# Fitting a minibinder to an aromatic and polar site on an F5/8 type C domain

This site posed a problem of mixed chemistry. Aromatic rings, which favor burial against nonpolar atoms, lay among amides and charged groups, which need hydrogen-bond partners once they lose their water. A binder had to satisfy both on one surface. The target was an F5/8 type C domain-containing protein from Chytriomycetaceae, possibly a single domain of it, and the binder was a 66-residue miniprotein.

Target sequence: MASIISSDVKIKVSSTLNKDSKSFGKQYLTDGDLETCWNSDQGTSQWIIAEFPRSVSPSQVVLMFQGGFTSSQVLVFSAPSPLASSSPDWTQLTQLYPEDSNKLQTFDVASSAASAVRSLKFVFTECSDTYGRIVVYKLDVLGAAVE

Starting binder: MVEFRKADDFGERRPYMALVFTDDEEAALRVIDEYAEKYGAELTVLNSLKDEDGIINLMVRIRKLN

Backbone model:
């Protein structure tokens, strides 16, 4: 079981702090550098979407937040195709309950509904920051490509 | 008033984040400078928001210099 976040996976985010992608952009979620991070802007609807160039079967999600800018609940959605963030066609796979800390945290997400996935959406629904700011040093997904 | 709330401290090379709440920005900047001096750290104001009561919320990155 290995990372399915390859360089050809497209990452989208709900927002970026001060619209400053150079400093806080989505590229820092998957660059393998645990000292760089994505910072969202303020808001009530923070999310990350990963679009895979081929079908995958996710097994685990890895998240590393900045404590104080976490979410105590993360909804995980999947789709068999790319979708807009607001689409009603996302299927909920599971819910994650991260600790409010800087620890690298791993969550099981394997289910029968997690086969043949082309998109994943992570929705941060219970932000610890009053203004809804989220800071993530790492997002990874472990699993397998589907034949 | 200057209220300093620090996020979890991992003590490693990773940056830390803090929130500073204040009705007096100049006082808050002095507190930030004093914190930096006391703990040998670099503090950078990343974001400033003002609520409807006039309270300023500063998002501050903390980086230990050693």
């Amino acid at each position: 079981m290995a990372s399915i976040i390859s360089s050809d996976v497209k990452i989208k985010v709900s927002s970026t702090l001060n619209k400053d992608s150079k400093s806080f952009g989505k590229q820092y979620l998957t660059d393998g550098d645990l000292e760089t991070c994505w910072n969202s802007d303020q808001g009530t609807s923070q999310w990350i979407i990963a679009e895979f160039p081929r079908s995958v079967s996710p097994s685990q999600v890895v998240l590393m937040f900045q404590g104080g800018f976490t979410s105590s609940q993360v909804l995980v959605f999947s789709a068999p195709s790319p979708l807009a963030s607001s689409s009603p066609d996302w299927t909920q796979l599971t819910q994650l309950y991260p600790e409010d800390s800087n620890k690298l945290q791993t969550f099981d997400v394997a289910s029968s509904a997690a086969s043949a996935v082309r998109s994943l959406k992570f929705v941060f629904t219970e932000c610890s920051d009053t203004y809804g700011r989220i800071v993530v040093y790492k997002l990874d997904v472990l699993g397998a490509a589907v034949e | 008033m200057v209220e300093f709330r620090k996020a979890d401290d991992f003590g490693e090379r990773r940056p830390y984040m803090a929130l500073v709440f204040t009705d007096d920005e100049e006082a808050a900047l002095r507190v930030i400078d004093e914190y930096a001096e006391k703990y040998g750290a670099e503090l950078t104001v990343l974001n400033s928001l003002k609520d409807e009561d006039g309270i300023i919320n500063l998002m501050v990155r903390i980086r230990k210099l050693n």

Every structure and effect described here came from computational prediction, not measurement. Each step mutated the baseline, meaning the best design up to that point, and was compared with it. All mutations were in the binder.

## The strand face and the neighboring loop

In the starting model, the binder's M17, L19 and M59 rested on target F69, while L46 met target F24 and L49 met target Y131. The binder's N47 and N57 both hydrogen-bonded to target R133.

Step 1 tried M17S+N57D, which probably did not alter affinity, per the model. On strand 2, the small serine still touched target Q66 and F69, as methionine had. On strand 4, aspartate kept its contact with target Y131 and turned the hydrogen bond to R133 into a salt bridge, but put a negative charge near target D129. Attraction and repulsion may have offset each other, although the two mutations were not separated. The baseline stayed.

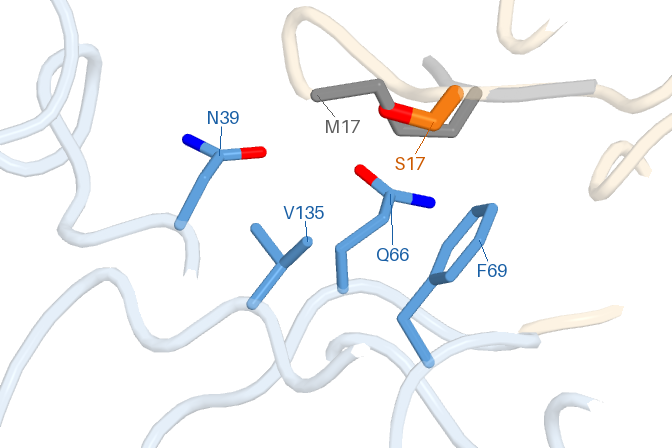
M17S near target N39, Q66, F69 and V135, with the old side chain gray, the new one orange and target residues blue, as in all close-ups. Throughout, dashed lines are the polar contacts of just the one model drawn; a bond that most other predictions lack is treated as absent in the text.

Step 2 made D8L, and no effect on affinity was expected. The loop aspartate had only grazed target N102, and leucine found no steady partner. Elsewhere, binder P15 gained contact with target E35 while binder F10 left target S101. A greasy side chain offers little without a surface to bury against, and the mutation was set aside.

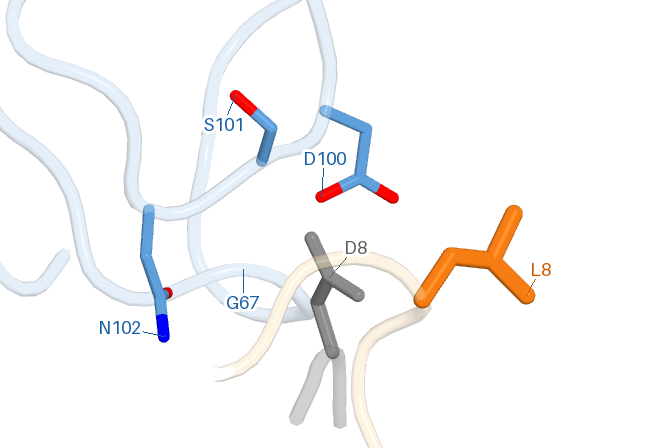
D8L with target G67, D100, S101 and N102.

In step 3, with F10G+R13A+N47R+D51S, the binder was predicted to hold the target less firmly. The variant could not be placed reliably, so its contacts were unknown. In the baseline, F10 had touched target S101, R13 had no steady partner, D51 had brushed target Y131, and N47 had met target L17 and R133. Arginine at 47 might have been repelled by R133, but any of the mutations could have contributed. None was kept.

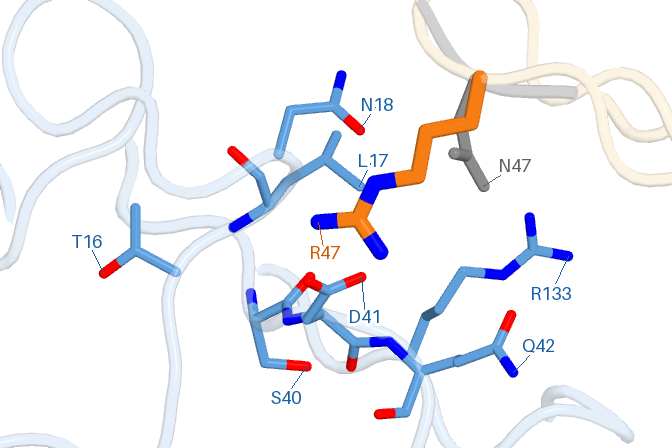
N47R, with the variant overlaid on the baseline's pose, among target T16, L17, N18, S40, D41, Q42 and R133.

Step 4 introduced A7T+N47Y, and predicted affinity sank below the baseline. The binding geometry became uncertain. A7 had lightly touched the target loop from Q66 to G68, where branched threonine would need more room. On strand 3, tyrosine put a bulky ring in place of the amide that had bonded to target R133. Either could have spoiled the fit, and both were dropped.

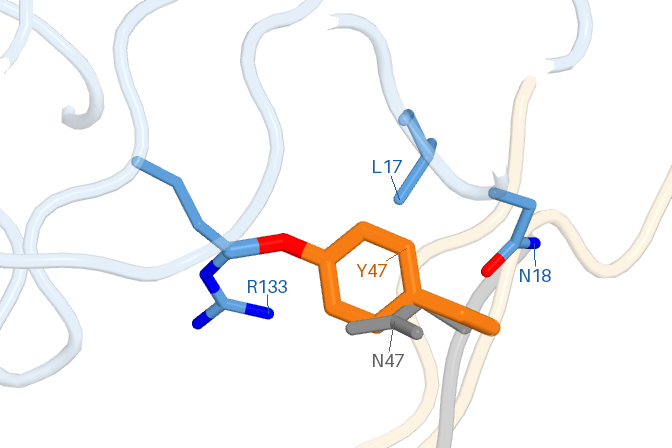
N47Y beside target L17, N18 and R133.

In step 5, the D8P form gripped the target about as tightly in the model. Proline gave up the faint contact with target N102, and binder F10 again left target S101. Since leucine and proline were both tolerated, the side chain at 8 appeared to matter little. The baseline was unchanged.

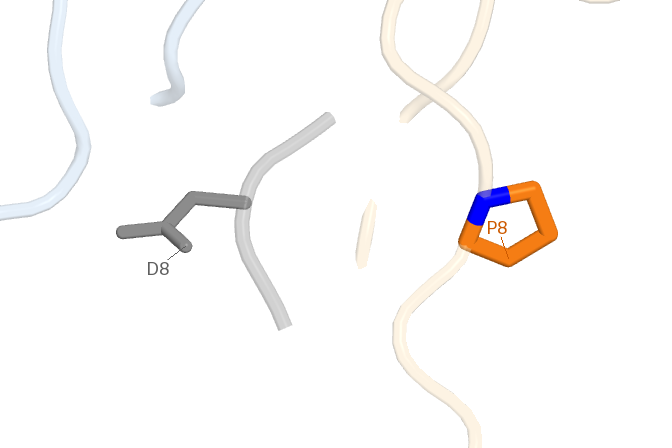
D8P, with the old binder overlaid on the new pose and no target residue close enough to draw.

## Around the target's aromatic rings

Step 6 tested L19F, which the model suggested lowered affinity. Leucine on strand 2 had nestled against target F69, whereas the variant had no dependable placement. Pairing two aromatic rings can be favorable, but a flat, rigid phenylalanine may have suited this spot less well than leucine. L19 was retained.

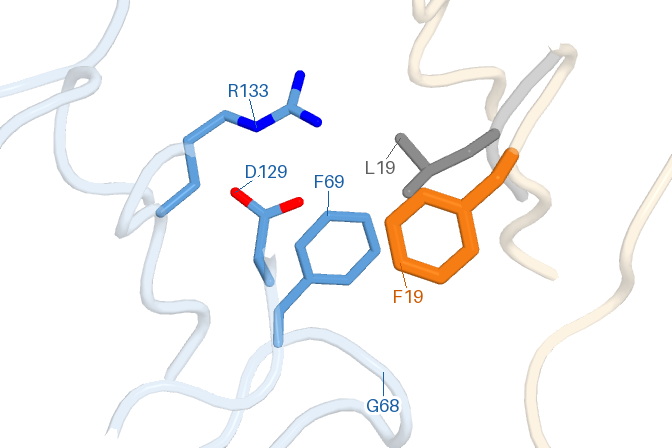
L19F near target G68, F69, D129 and R133.

Step 7 combined A7S+M17F, with a beneficial predicted effect on affinity. Where methionine had reached target Q66 and F69, phenylalanine also reached C37, N39 and V135, suggesting that its ring filled a broader hollow. In the loop, serine settled against target G67 and hydrogen-bonded to N102, which alanine's methyl group could not do. Binder L46 also gained contact with target L17. The credit could not be divided, and both mutations entered the baseline.

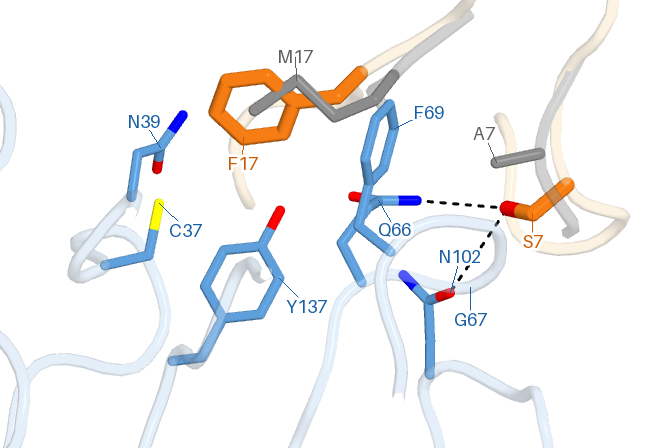
M17F and A7S with target C37, N39, Q66, G67, F69, N102 and Y137.

In step 8, with I56L, the modelled binder held the target about as firmly. Although this strand 4 position adjoined N57, neither isoleucine nor leucine made steady target contact. Neighboring side chains on a strand point to opposite faces, which probably explained the indifference. I56 stayed.

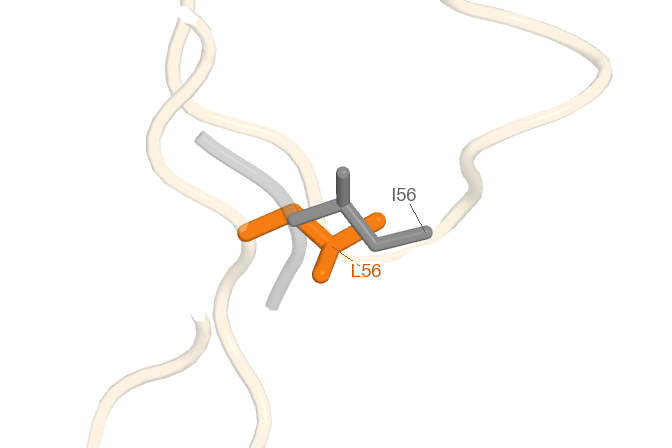
I56L, with no target residue near enough to be shown.

Step 9 made L49V, and the variant's affinity probably fell below the baseline. Leucine on strand 3 had lain against target Q42 and Y131, and the model could not settle where the variant sat. Valine is shorter and branches closer to the backbone, so it may have fallen short of that surface. L49 was kept.

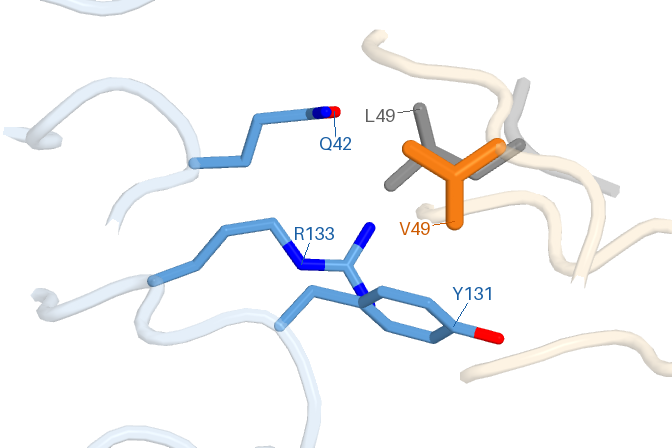
L49V beside target Q42, Y131 and R133.

In step 10, the S7H+R14N+F17L+N57W form was predicted to grip less tightly. No trustworthy arrangement emerged. The mutations removed the hydroxyl bonded to target N102, the ring beside F69 and V135, and the amide bonded to R133. R14 had by then only skimmed target E35 and N102. With so much altered, no single cause could be assigned, and the set was discarded.

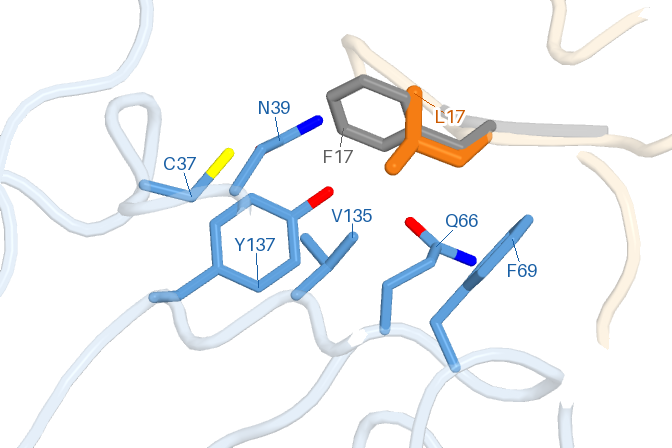
F17L, with the variant overlaid on the baseline's pose, among target C37, N39, Q66, F69, V135 and Y137.

## The polar pocket and the binder's loop

Step 11 tried N47Q, which boosted affinity greatly, according to the model. Glutamine preserved the contact with target L17 and the hydrogen bond to R133, and added a hydrogen bond to D41. Binder M59 also came to touch target L17. An amide can both donate and accept hydrogen bonds, so one extra methylene apparently let this neutral group serve an acid and a base together. The variant became the baseline.

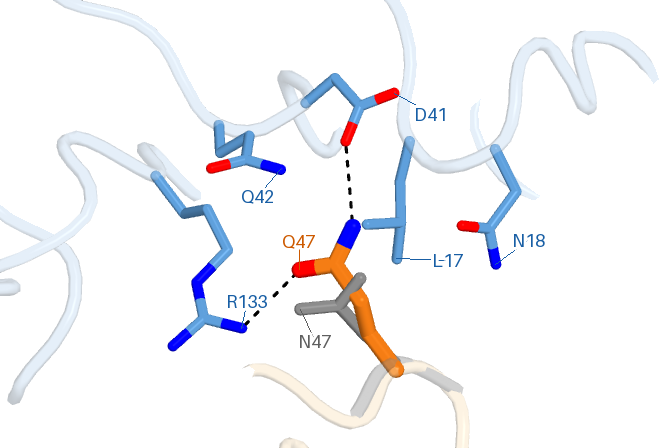
N47Q among target L17, N18, D41, Q42 and R133.

Step 12 paired S7A+F10L, and the expected effect on affinity was detrimental. Alanine lost the hydrogen bond to target N102 and only grazed G67 and G68. Neither residue at loop position 10 had a steady target partner. The missing hydroxyl was thus the likelier cause, though it was not tested alone. Neither mutation was carried forward.

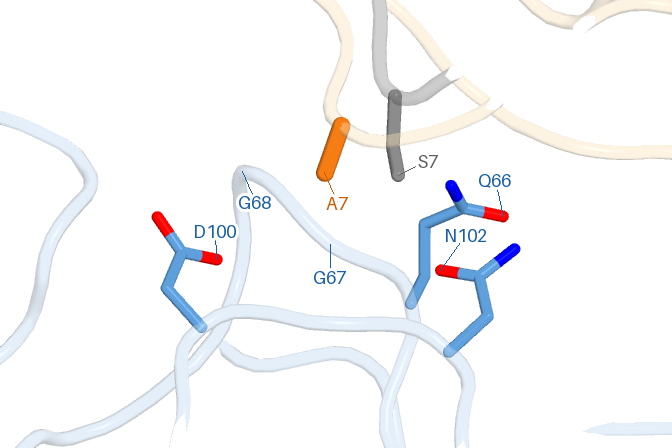
S7A with target Q66, G67, G68, D100 and N102.

In step 13, with F10W+R13V+P15R+L19F, the binder held the target far less firmly in the prediction. R13 had by now hydrogen-bonded to the backbone of target L34 and leaned on M64 and Y137, whereas valine merely brushed E35. P15 had rested on target E35 and made a backbone hydrogen bond to Y137, but arginine made only glancing contact with either, despite the acid nearby. W10 found no partner, F19 touched target G68 and F69, and binder F17 lost contact with target F24. The loosening around 13 and 15 plausibly accounted for much of the drop. The baseline stood.

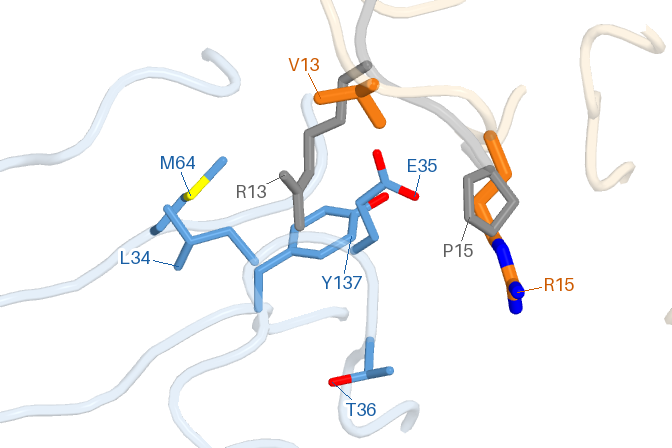
R13V and P15R near target L34, E35, T36, M64 and Y137.

Step 14 introduced Q47K+D51E, and predicted affinity sank far below the baseline. Lysine still touched target L17 and formed a salt bridge with D41, but lost the bond to R133. At 51, glutamate lay against target Y131 and hydrogen-bonded to it, replacing a backbone bond. Binder F17 also lost its backbone hydrogen bond to target Q66. Lysine cannot accept a hydrogen bond and would repel R133, which may have outweighed the salt bridge, although D51E could have contributed. Both were rejected.

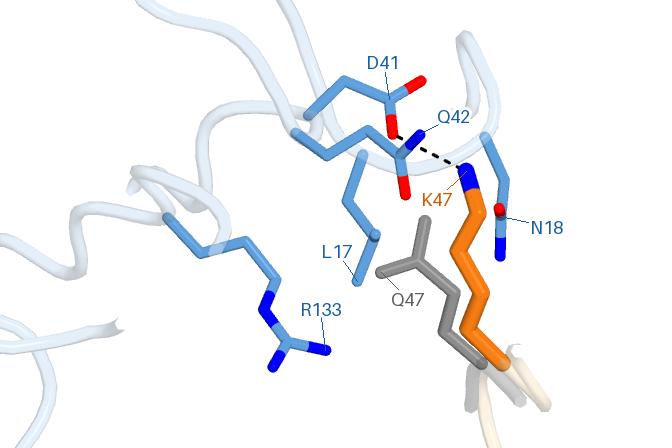
Q47K among target L17, N18, D41, Q42 and R133.

## Beside target E35 and R133

In step 15, the P15T form gripped the target more tightly in the model. Threonine, on strand 2, kept the backbone hydrogen bond to target Y137 and bonded to E35 through both backbone and side chain. Binder R14 gained a backbone bond to target E35, while R13 gained contact with E35 and a hydrogen bond to N102. Proline lacks a backbone NH, and threonine supplied one along with a short, well-placed hydroxyl, a likely reason for the gain. T15 joined the baseline.

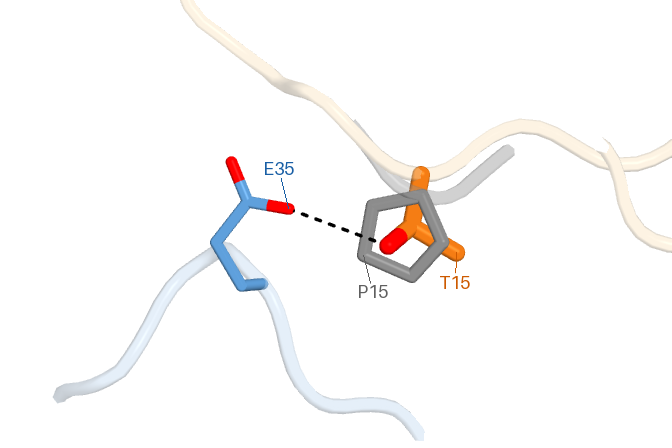
P15T beside target E35.

Step 16 combined V2T+F10A+V31A+N57D, which probably raised affinity, per the model. Position 2 on strand 1 and position 31 in the helix had no steady target contact before or after, and F10A removed only a faint touch on target N102. D57 again formed a salt bridge with target R133 and lay against Y131, close to the like-charged D129. Binder M59 lost contact with target L17 and R133. The salt bridge may have helped, but it had brought no net gain alongside M17S, so the contacts did not settle the cause. The whole set was kept.

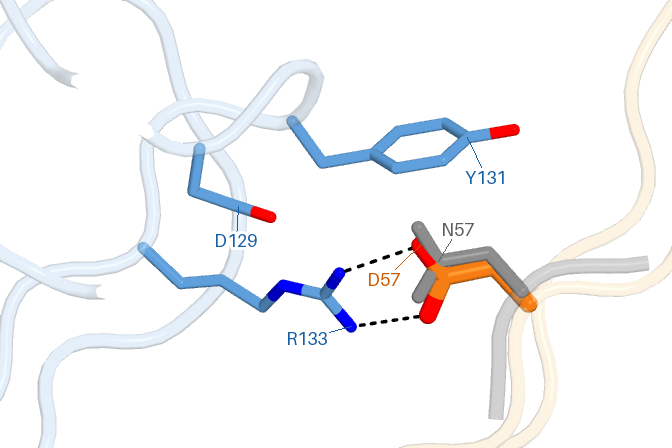
N57D with target D129, Y131 and R133.

## The assembled interface

The best design carried V2T+A7S+F10A+P15T+M17F+V31A+N47Q+N57D. Its interface was modelled with confidence, and its predicted binding was far better than that of the start.

Final binder: MTEFRKSDDAGERRTYFALVFTDDEEAALRAIDEYAEKYGAELTVLQSLKDEDGIIDLMVRIRKLN

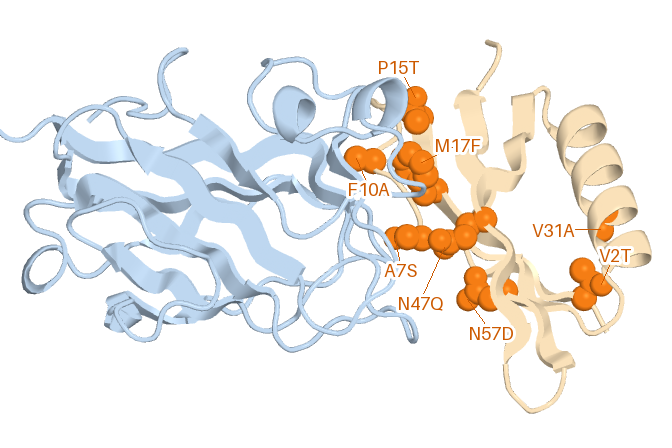
The final complex, with the target pale blue, the binder pale orange and side chains that differ from the start as orange spheres.

The predictions favored a nonpolar center with closely fitted polar partners around it. Phenylalanine at binder position 17 spread across the hollow lined by target F24, C37, F69, V135 and Y137. Leucine suited 19 against target F69 and 49 against target Q42 and Y131, while the unmutated L46 and M59 completed the packing.

The clearest polar preference was glutamine at binder position 47, linking target D41 and R133. Small hydroxyl side chains were favored at 15, facing target E35, and probably at 7, facing target N102. Arginine at 13 appeared worth keeping for its reach to target Q66, N102 and Y137. Position 57 accommodated asparagine or aspartate beside target R133, whereas the swaps at 8 and 56 made little difference.

The predictions argued against enlarging binder L19 to phenylalanine or shortening L49 to valine. From combined mutations only, they also cautioned against a positive charge or bulky ring at 47 and against losing the polar links at 7, 13 and 15.